The starting design is a 66-residue minibinder that lays a short strand alongside a strand of its target, an autophagy-related protein from flowering plants (Mesangiospermae). The structures and outcomes here are computed rather than measured, so read every effect on binding as a prediction.

Target sequence: MARSVFKHEHDLEKRRAEAARIREKYPDRIPVIVEKAERSDIPNIDKKKYLVPADLTVGQFVYVIRKRIKLSAEKAIFIFVDNVLPPTGAIMSTIYDEKKDEDGFLYVTYSGENTFG

Starting binder sequence: QLFLDPKAVLNEARLKKAIRLAKRQGIKTGEEFYRYVLDNMVFSFEDMEEFLRRRARILAIWDEEQ

In silico complex, binder last:
């Protein structure tokens, strides 16, 4: 959160307006920001802003991130929300409702390590 | 899997494969296929814009695949 490049590059009012517009246009989707953990050597993702189906599981979302970064099958990837590793069976819209930022985006960090340090 | 990565349907060869699979699974029209993809895939904001722009082409390919 404090180290989000997206938050650094875009002021709160612009972020809030964009998330609201997207929620109105696509009510069955959640707006998600995906960023690489600062010190991880895992490949960078090509885009940051995503429209995620509300009923998608965390595990399904991790699969999408793997494919977009072209991660080798033997390499691990983990996602974090508020520095916490969510269960793979959790529903993305449930996480969104509980953990969305004040700007209306859910912030997701991915890393090759399951630790935060 | 068909519904997880929209780049699979933004590539024409992969799109044809996805269409053949969708037809085998009982999707009957190009509009149904287009809506299914739109409703179920994760899109970047940019990929969503591209997918919307390609609607006519996607429907044409659906009609050509038999």
């Amino acid at each position: 959160m404090a180290r989000s490049v997206f938050k650094h590059e875009h002021d709160l009012e612009k972020r809030r307006a964009e998330a609201a517009r997207i929620r109105e246009k696509y009510p069955d989707r959640i707006p998600v920001i995906v960023e690489k953990a600062e010190r991880s050597d895992i490949p960078n993702i090509d885009k940051k802003k995503y429209l995620v189906p509300a009923d998608l599981t965390v595990g399904q979302f991790v699969y999408v991130i793997r494919k977009r970064i072209k991660l080798s099958a033997e390499k691990a990837i983990f996602i974090f929300v508020d520095n916490v590793l969510p269960p793979t069976g959790a529903i993305m819209s449930t996480i969104y409702d509980e953990k969305k930022d004040e700007d209306g985006f859910l912030y997701v960090t991915y890393s090759g390590e399951n630790t935060f340090g | 899997q068909l519904f997880l990565d929209p780049k699979a349907v933004l590539n024409e060869a992969r799109l044809k494969k996805a269409i053949r699979l969708a037809k085998r699974q009982g999707i009957k029209t190009g509009e149904e296929f287009y809506r299914y993809v739109l409703d179920n895939m994760v899109f970047s904001f940019e990929d969503m814009e591209e997918f919307l722009r390609r609607r006519a082409r996607i429907l044409a390919i659906w009609d050509e695949e038999q």

Backbone hydrogen bonds join binder Phe43 and Phe45 to target Leu51 and Lys49, respectively. Binder Phe45 sits among target Glu18, Ile22, Lys49, Tyr50, Leu51 and Phe105, while binder Val42 rests against target Tyr50, Val52, Phe61 and Val64. Beside these largely nonpolar contacts, binder Asp5 and Asp47 form salt bridges with target Arg68. Each variant alters the parent sequence, meaning the best binder so far.

The first variant combines Ser44→Gly and Glu46→Gly. Ser44, in the binder's strand, lies against target Tyr50 and Lys47, and Glu46, in the following helix, also touches that lysine. Predicted binding is greatly reduced. Gly44 only grazes the target, Gly46 makes no steady contact, and nearby salt bridges rearrange. Glycine has no side chain to pack and makes the backbone more flexible, and both effects probably hurt here.

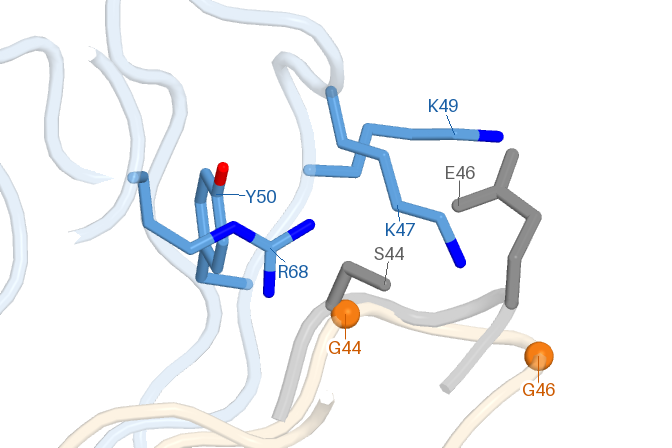
Ser44→Gly and Glu46→Gly near target Lys47 and Tyr50, with old side chains gray, new ones orange and target residues blue. These views use one predicted model apiece and draw its polar contacts as dashes; the text goes by what most predictions agree on, which may be fewer bonds.

Next come Val42→Thr, at the strand's contact with target Phe61 and Val64, and Leu52→Trp, at a fourth-helix position that brushes target Tyr26. This variant is predicted to bind much more weakly. Thr42 loses target Phe61, while Trp52 leans on target Lys25. Threonine resembles valine in shape, but its hydroxyl may be costly in a nonpolar site; the bulky tryptophan could also contribute.

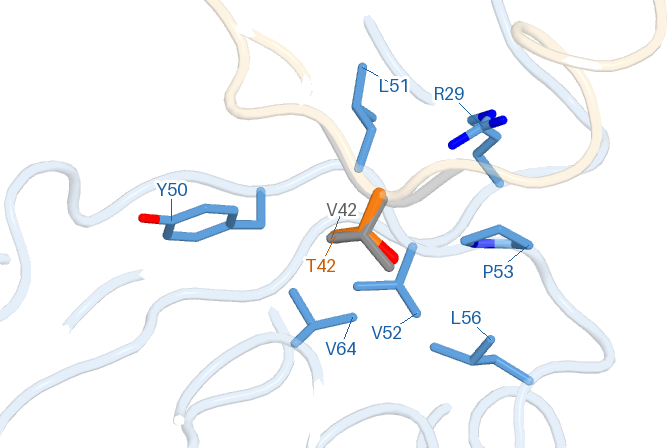
Val42→Thr among target Tyr50, Val52 and Val64.

Asn40→Trp and Met41→Gln alter the junction of the binder's third helix and strand. Asn40 skims target Arg29 and Pro53, and the Met41 backbone hydrogen-bonds to that arginine. Predicted binding is sharply reduced. Both new residues keep those contacts, and although binder Asp5 loses its salt bridge to target Arg68, the contacts do not readily explain so large a drop.

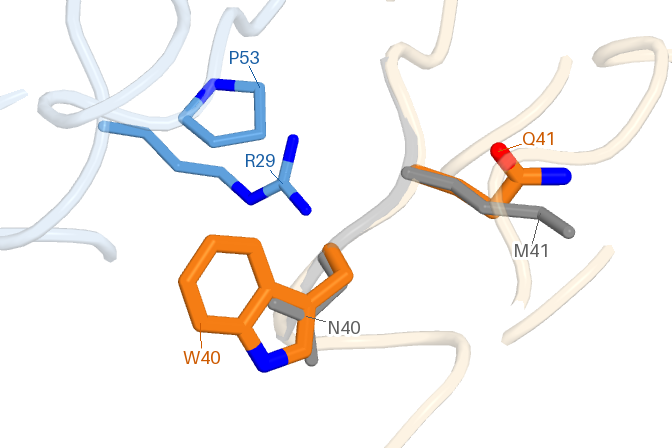
Asn40→Trp and Met41→Gln beside target Arg29 and Pro53.

Ala8→Asp changes a first-helix residue with no steady target contact, and Asp47→Glu lengthens the fourth-helix acid paired with target Arg68. Together they are predicted to be beneficial, and both enter the parent sequence. Glu47 keeps the salt bridge despite nearing the like charge of target Asp46, while Asp8 has no steady partner. Target Arg68 gains contacts with binder Pro6 and the Val42 backbone, and parts from binder Asp5 and the repelling Lys7. This reorganization may underlie the gain.

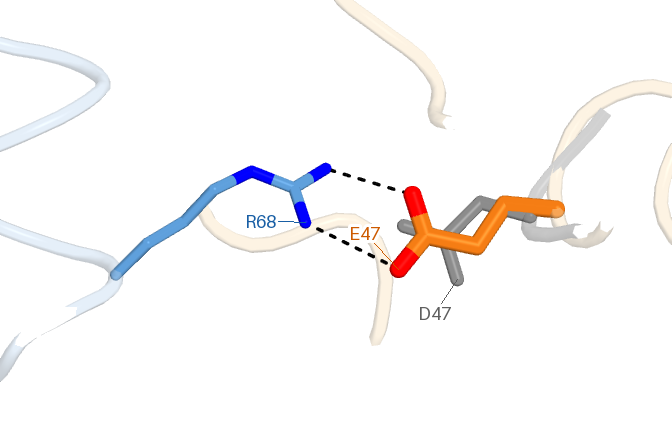
Asp47→Glu beside target Arg68.

Phe3→Tyr and Phe45→Gln change two aromatic residues. Phe3, in the binder's opening loop, touches target Leu56, Gln60 and Tyr63, while Phe45 fills the pocket lined by target Ile22, Leu51 and Phe105. The pair is predicted to be strongly deleterious. Tyr3 loses target Leu56. Gln45 keeps the backbone bond and adds hydrogen bonds to target Glu18 and Lys49, but gives up most of the ring's packing. Polar bonds apparently cannot replace that buried nonpolar surface.

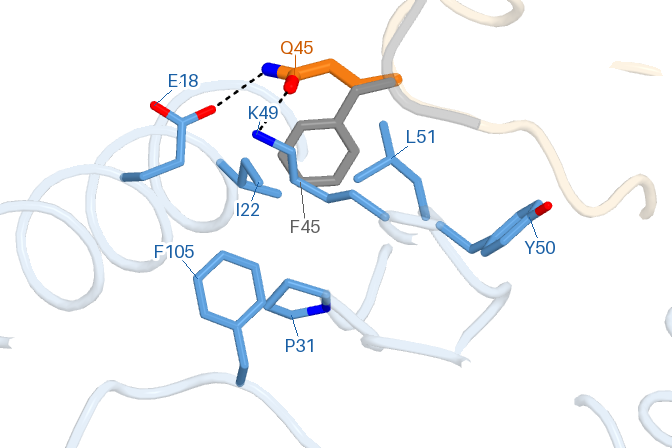
Phe45→Gln among target Glu18, Ile22, Lys49, Leu51 and Phe105.

Phe3→His revisits that loop position, together with Ser44→Trp at the strand's contact with target Lys47 and Tyr50. Predicted binding is greatly reduced, and the binder cannot be placed reliably, leaving its new contacts unknown. Tryptophan may be too large to sit where serine does, though histidine's share cannot be separated.

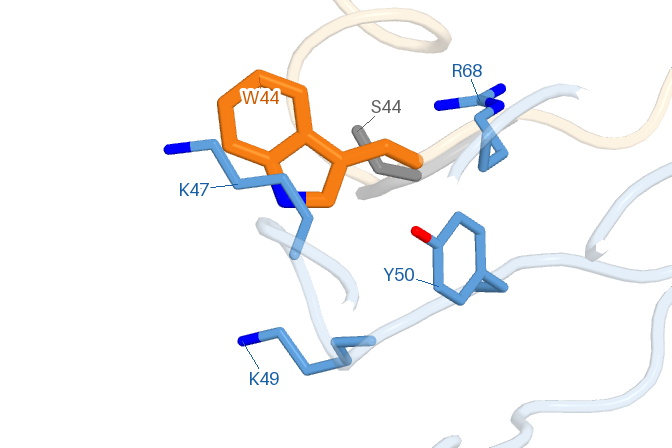
Ser44→Trp with target Lys47, Lys49 and Tyr50.

Met41→Phe and Phe43→Trp enlarge two strand residues whose backbones bond to target Arg29 and Leu51, respectively. The variant is predicted to bind more weakly. Both bonds survive, but binder Leu52 loses its packing against target Tyr26. The larger rings add no packing of their own and may shift how the binder sits.

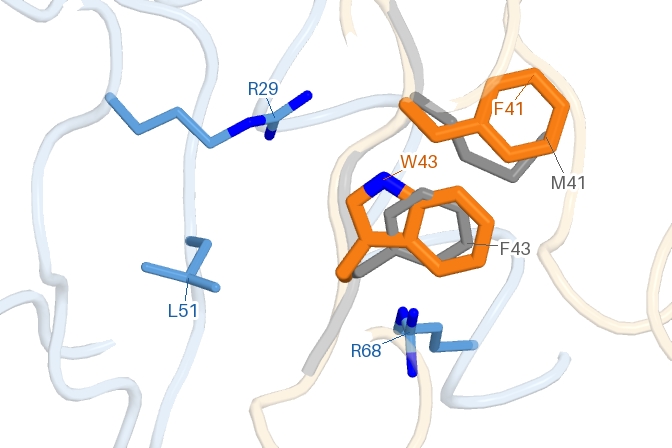
Met41→Phe and Phe43→Trp near target Arg29 and Leu51.

Another variant pairs Asn40→Met, at the light contact with target Arg29 and Pro53, with Phe43→Val, at the backbone bond to target Leu51. Predicted binding is reduced. Met40 grazes only the proline, while Val43 keeps the bond and also packs against the leucine. Binder Phe3 loses target Gln60, but these small changes offer no clear explanation.

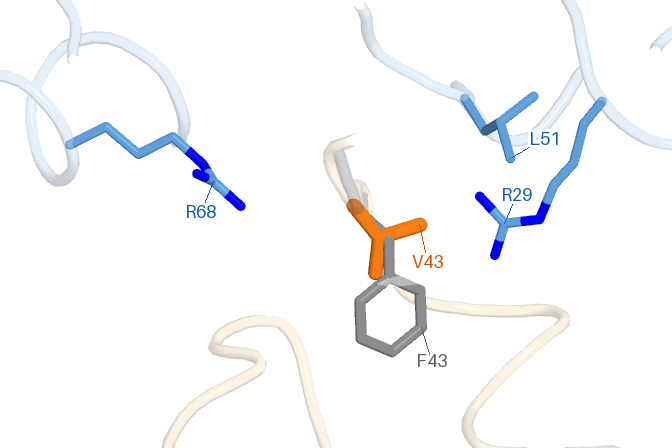
Phe43→Val near target Arg29, Leu51 and Arg68.

Leu38→Arg changes a third-helix residue whose backbone bonds to target Arg29, and Glu46→Asp shortens an acid that now only brushes target Lys47. Predicted binding is improved, and both substitutions are carried forward. Arg38 retains the backbone bond, binder Asp46 forms a salt bridge with target Lys47, and binder Leu4 gains target Tyr63, while some contacts of binder Phe3 and Val42 lapse. The shorter acid may place its charge better, but neither substitution is tested alone.

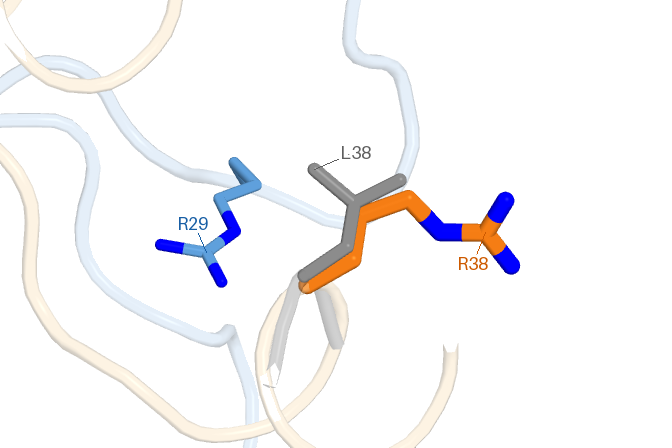
Leu38→Arg beside target Arg29.

Pro6→Gly removes a first-helix ring that rests on target Arg68, and Arg14→Leu replaces a second-helix residue with no steady target contact. This variant is predicted to bind more tightly and becomes the parent sequence. Neither new residue holds a target contact, but binder Leu4 gains target Gln60, and binder Asp5 meets target Val64 and forms a salt bridge with target Lys67. Releasing proline's backbone constraint may let its neighbors settle better, although Leu14 could act through the binder's fold.

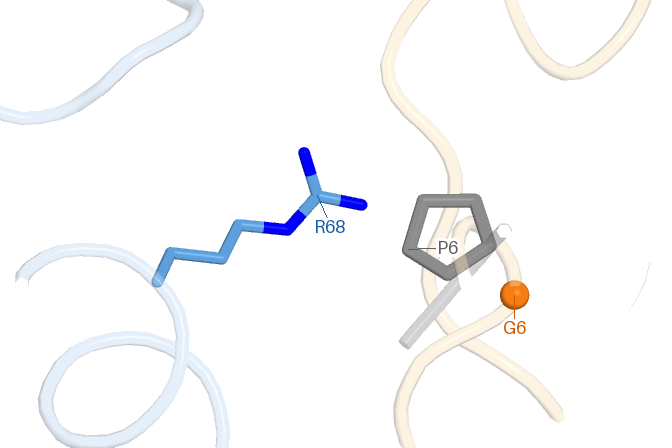
Pro6→Gly beside target Arg68.

Lys7→Ala and Asp8→Ala remove two charges from the first helix. In the parent sequence, Lys7 pairs with target Asp46 and lies against target Arg68, while Asp8 pairs with target Lys67. Predicted binding is essentially unchanged, so the parent sequence stays. Both salt bridges vanish, as does the one from binder Asp5 to target Lys67. Such ion pairs may yield little net benefit because water already solvates the separated charges well.

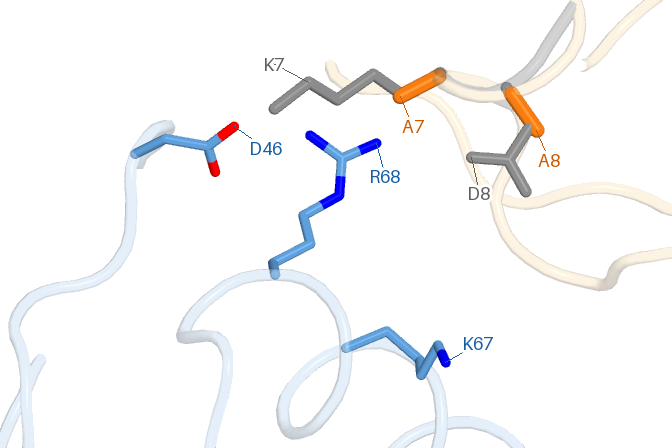
Lys7→Ala and Asp8→Ala near target Asp46, Lys67 and Arg68.

Leu4→Gln alters the loop contact with target Gln60 and Tyr63, and Arg38→Gln alters a residue bonded through its backbone to target Arg29. The pair is predicted to be about neutral and is not kept. The glutamines preserve all these contacts, suggesting that neither interaction demands one particular side chain.

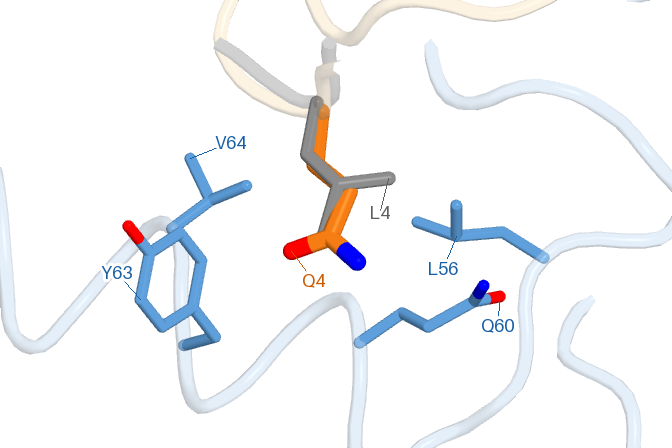
Leu4→Gln near target Gln60 and Tyr63.

Asp39→Met and Asp46→Tyr replace two binder acids: the former, in the third helix, skims target Arg29 and Pro53, and the latter pairs with target Lys47. Predicted binding is about the same, and the parent sequence stands. Met39 touches the target only lightly, and Tyr46 has no steady contact. A new salt bridge from binder Arg38 to target Asp28 may compensate, or the lost one may be worth little.

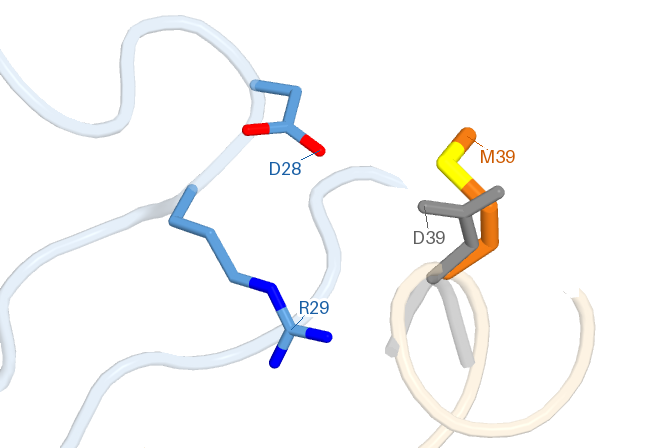
Asp39→Met beside target Asp28 and Arg29.

Lys7→Ala and Met41→Phe now appear together. Lys7 contacts target Asp46 and Arg68, and the Met41 backbone bonds to target Arg29. The combination leaves predicted binding roughly unchanged and is not adopted. Ala7 merely grazes target Arg68, and Phe41 keeps the backbone bond. This tolerance hints that Trp43 caused the earlier loss alongside Phe41, although the parent sequence has since changed.

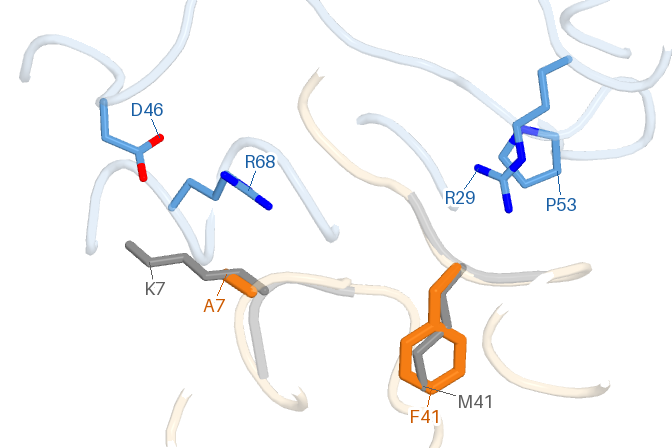
Lys7→Ala and Met41→Phe with target Arg29, Asp46 and Arg68.

Ala56→Glu and Ile61→Val lie farther along the binder's fourth helix, where neither original residue steadily touches the target. They are predicted to be close to neutral, and the parent sequence is retained. The new residues also stay off the interface, which probably explains the lack of effect.

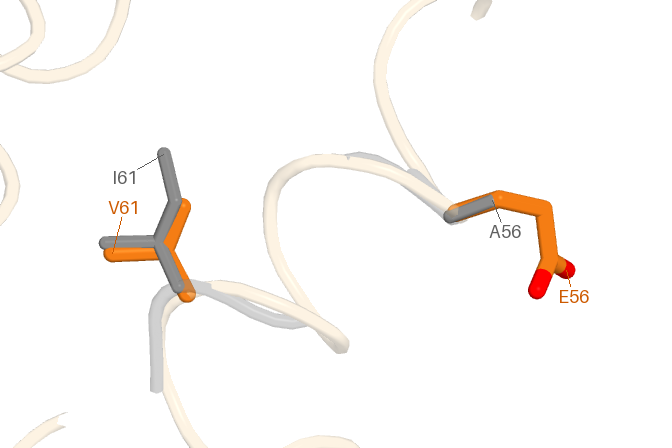
Ala56→Glu and Ile61→Val, with no target residue close enough to draw.

Lys7→Trp replaces the partner of target Asp46 and Arg68, while Val42→Trp replaces the strand residue nestled against target Phe61 and Val64. The variant is predicted to bind far more weakly, with no trustworthy placement from which to read contacts. A site that suits valine plausibly lacks room for tryptophan, though Trp7 may also interfere.

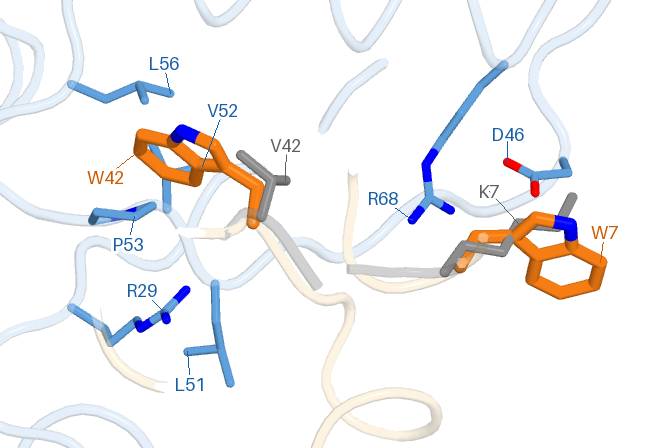
Val42→Trp and Lys7→Trp laid onto the parent's pose, near target Asp46, Val52, Leu56 and Arg68.

The best design overall carries Pro6→Gly, Ala8→Asp, Arg14→Leu, Leu38→Arg, Glu46→Asp and Asp47→Glu. It is predicted to bind much more tightly than the starting design, and its interface is modeled with confidence.

Final binder sequence: QLFLDGKDVLNEALLKKAIRLAKRQGIKTGEEFYRYVRDNMVFSFDEMEEFLRRRARILAIWDEEQ

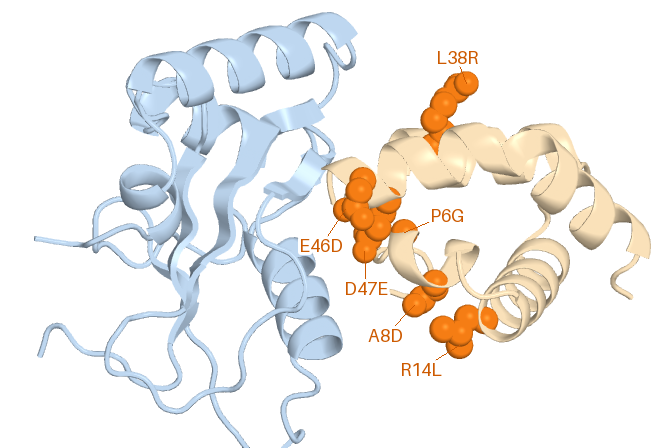
The whole final complex, with the target pale blue, the binder pale orange and side chains that differ from the start as orange spheres.

For this target, the predictions favor a binder whose backbone bonds to target Lys49, Leu51 and Arg29 and presents two nonpolar anchors. One is an aromatic ring at binder position 45, among target Ile22, Leu51 and Phe105; the other is a compact side chain at position 42, against target Phe61 and Val64. Between them, the favored designs keep Phe43 and Ser44, while binder Met48 and Leu52 cover target Tyr26.

Around this core, the predictions favor glycine at binder position 6 together with leucine at 14, and acids at 5, 46 and 47 facing target Lys47, Lys67 and Arg68, though several salt bridges appear dispensable. They argue against polar anchors, tryptophan at binder positions 40 and 42 to 44, and paired glycines at 44 and 46. Because every variant carries two substitutions, each preference for a single position remains an inference.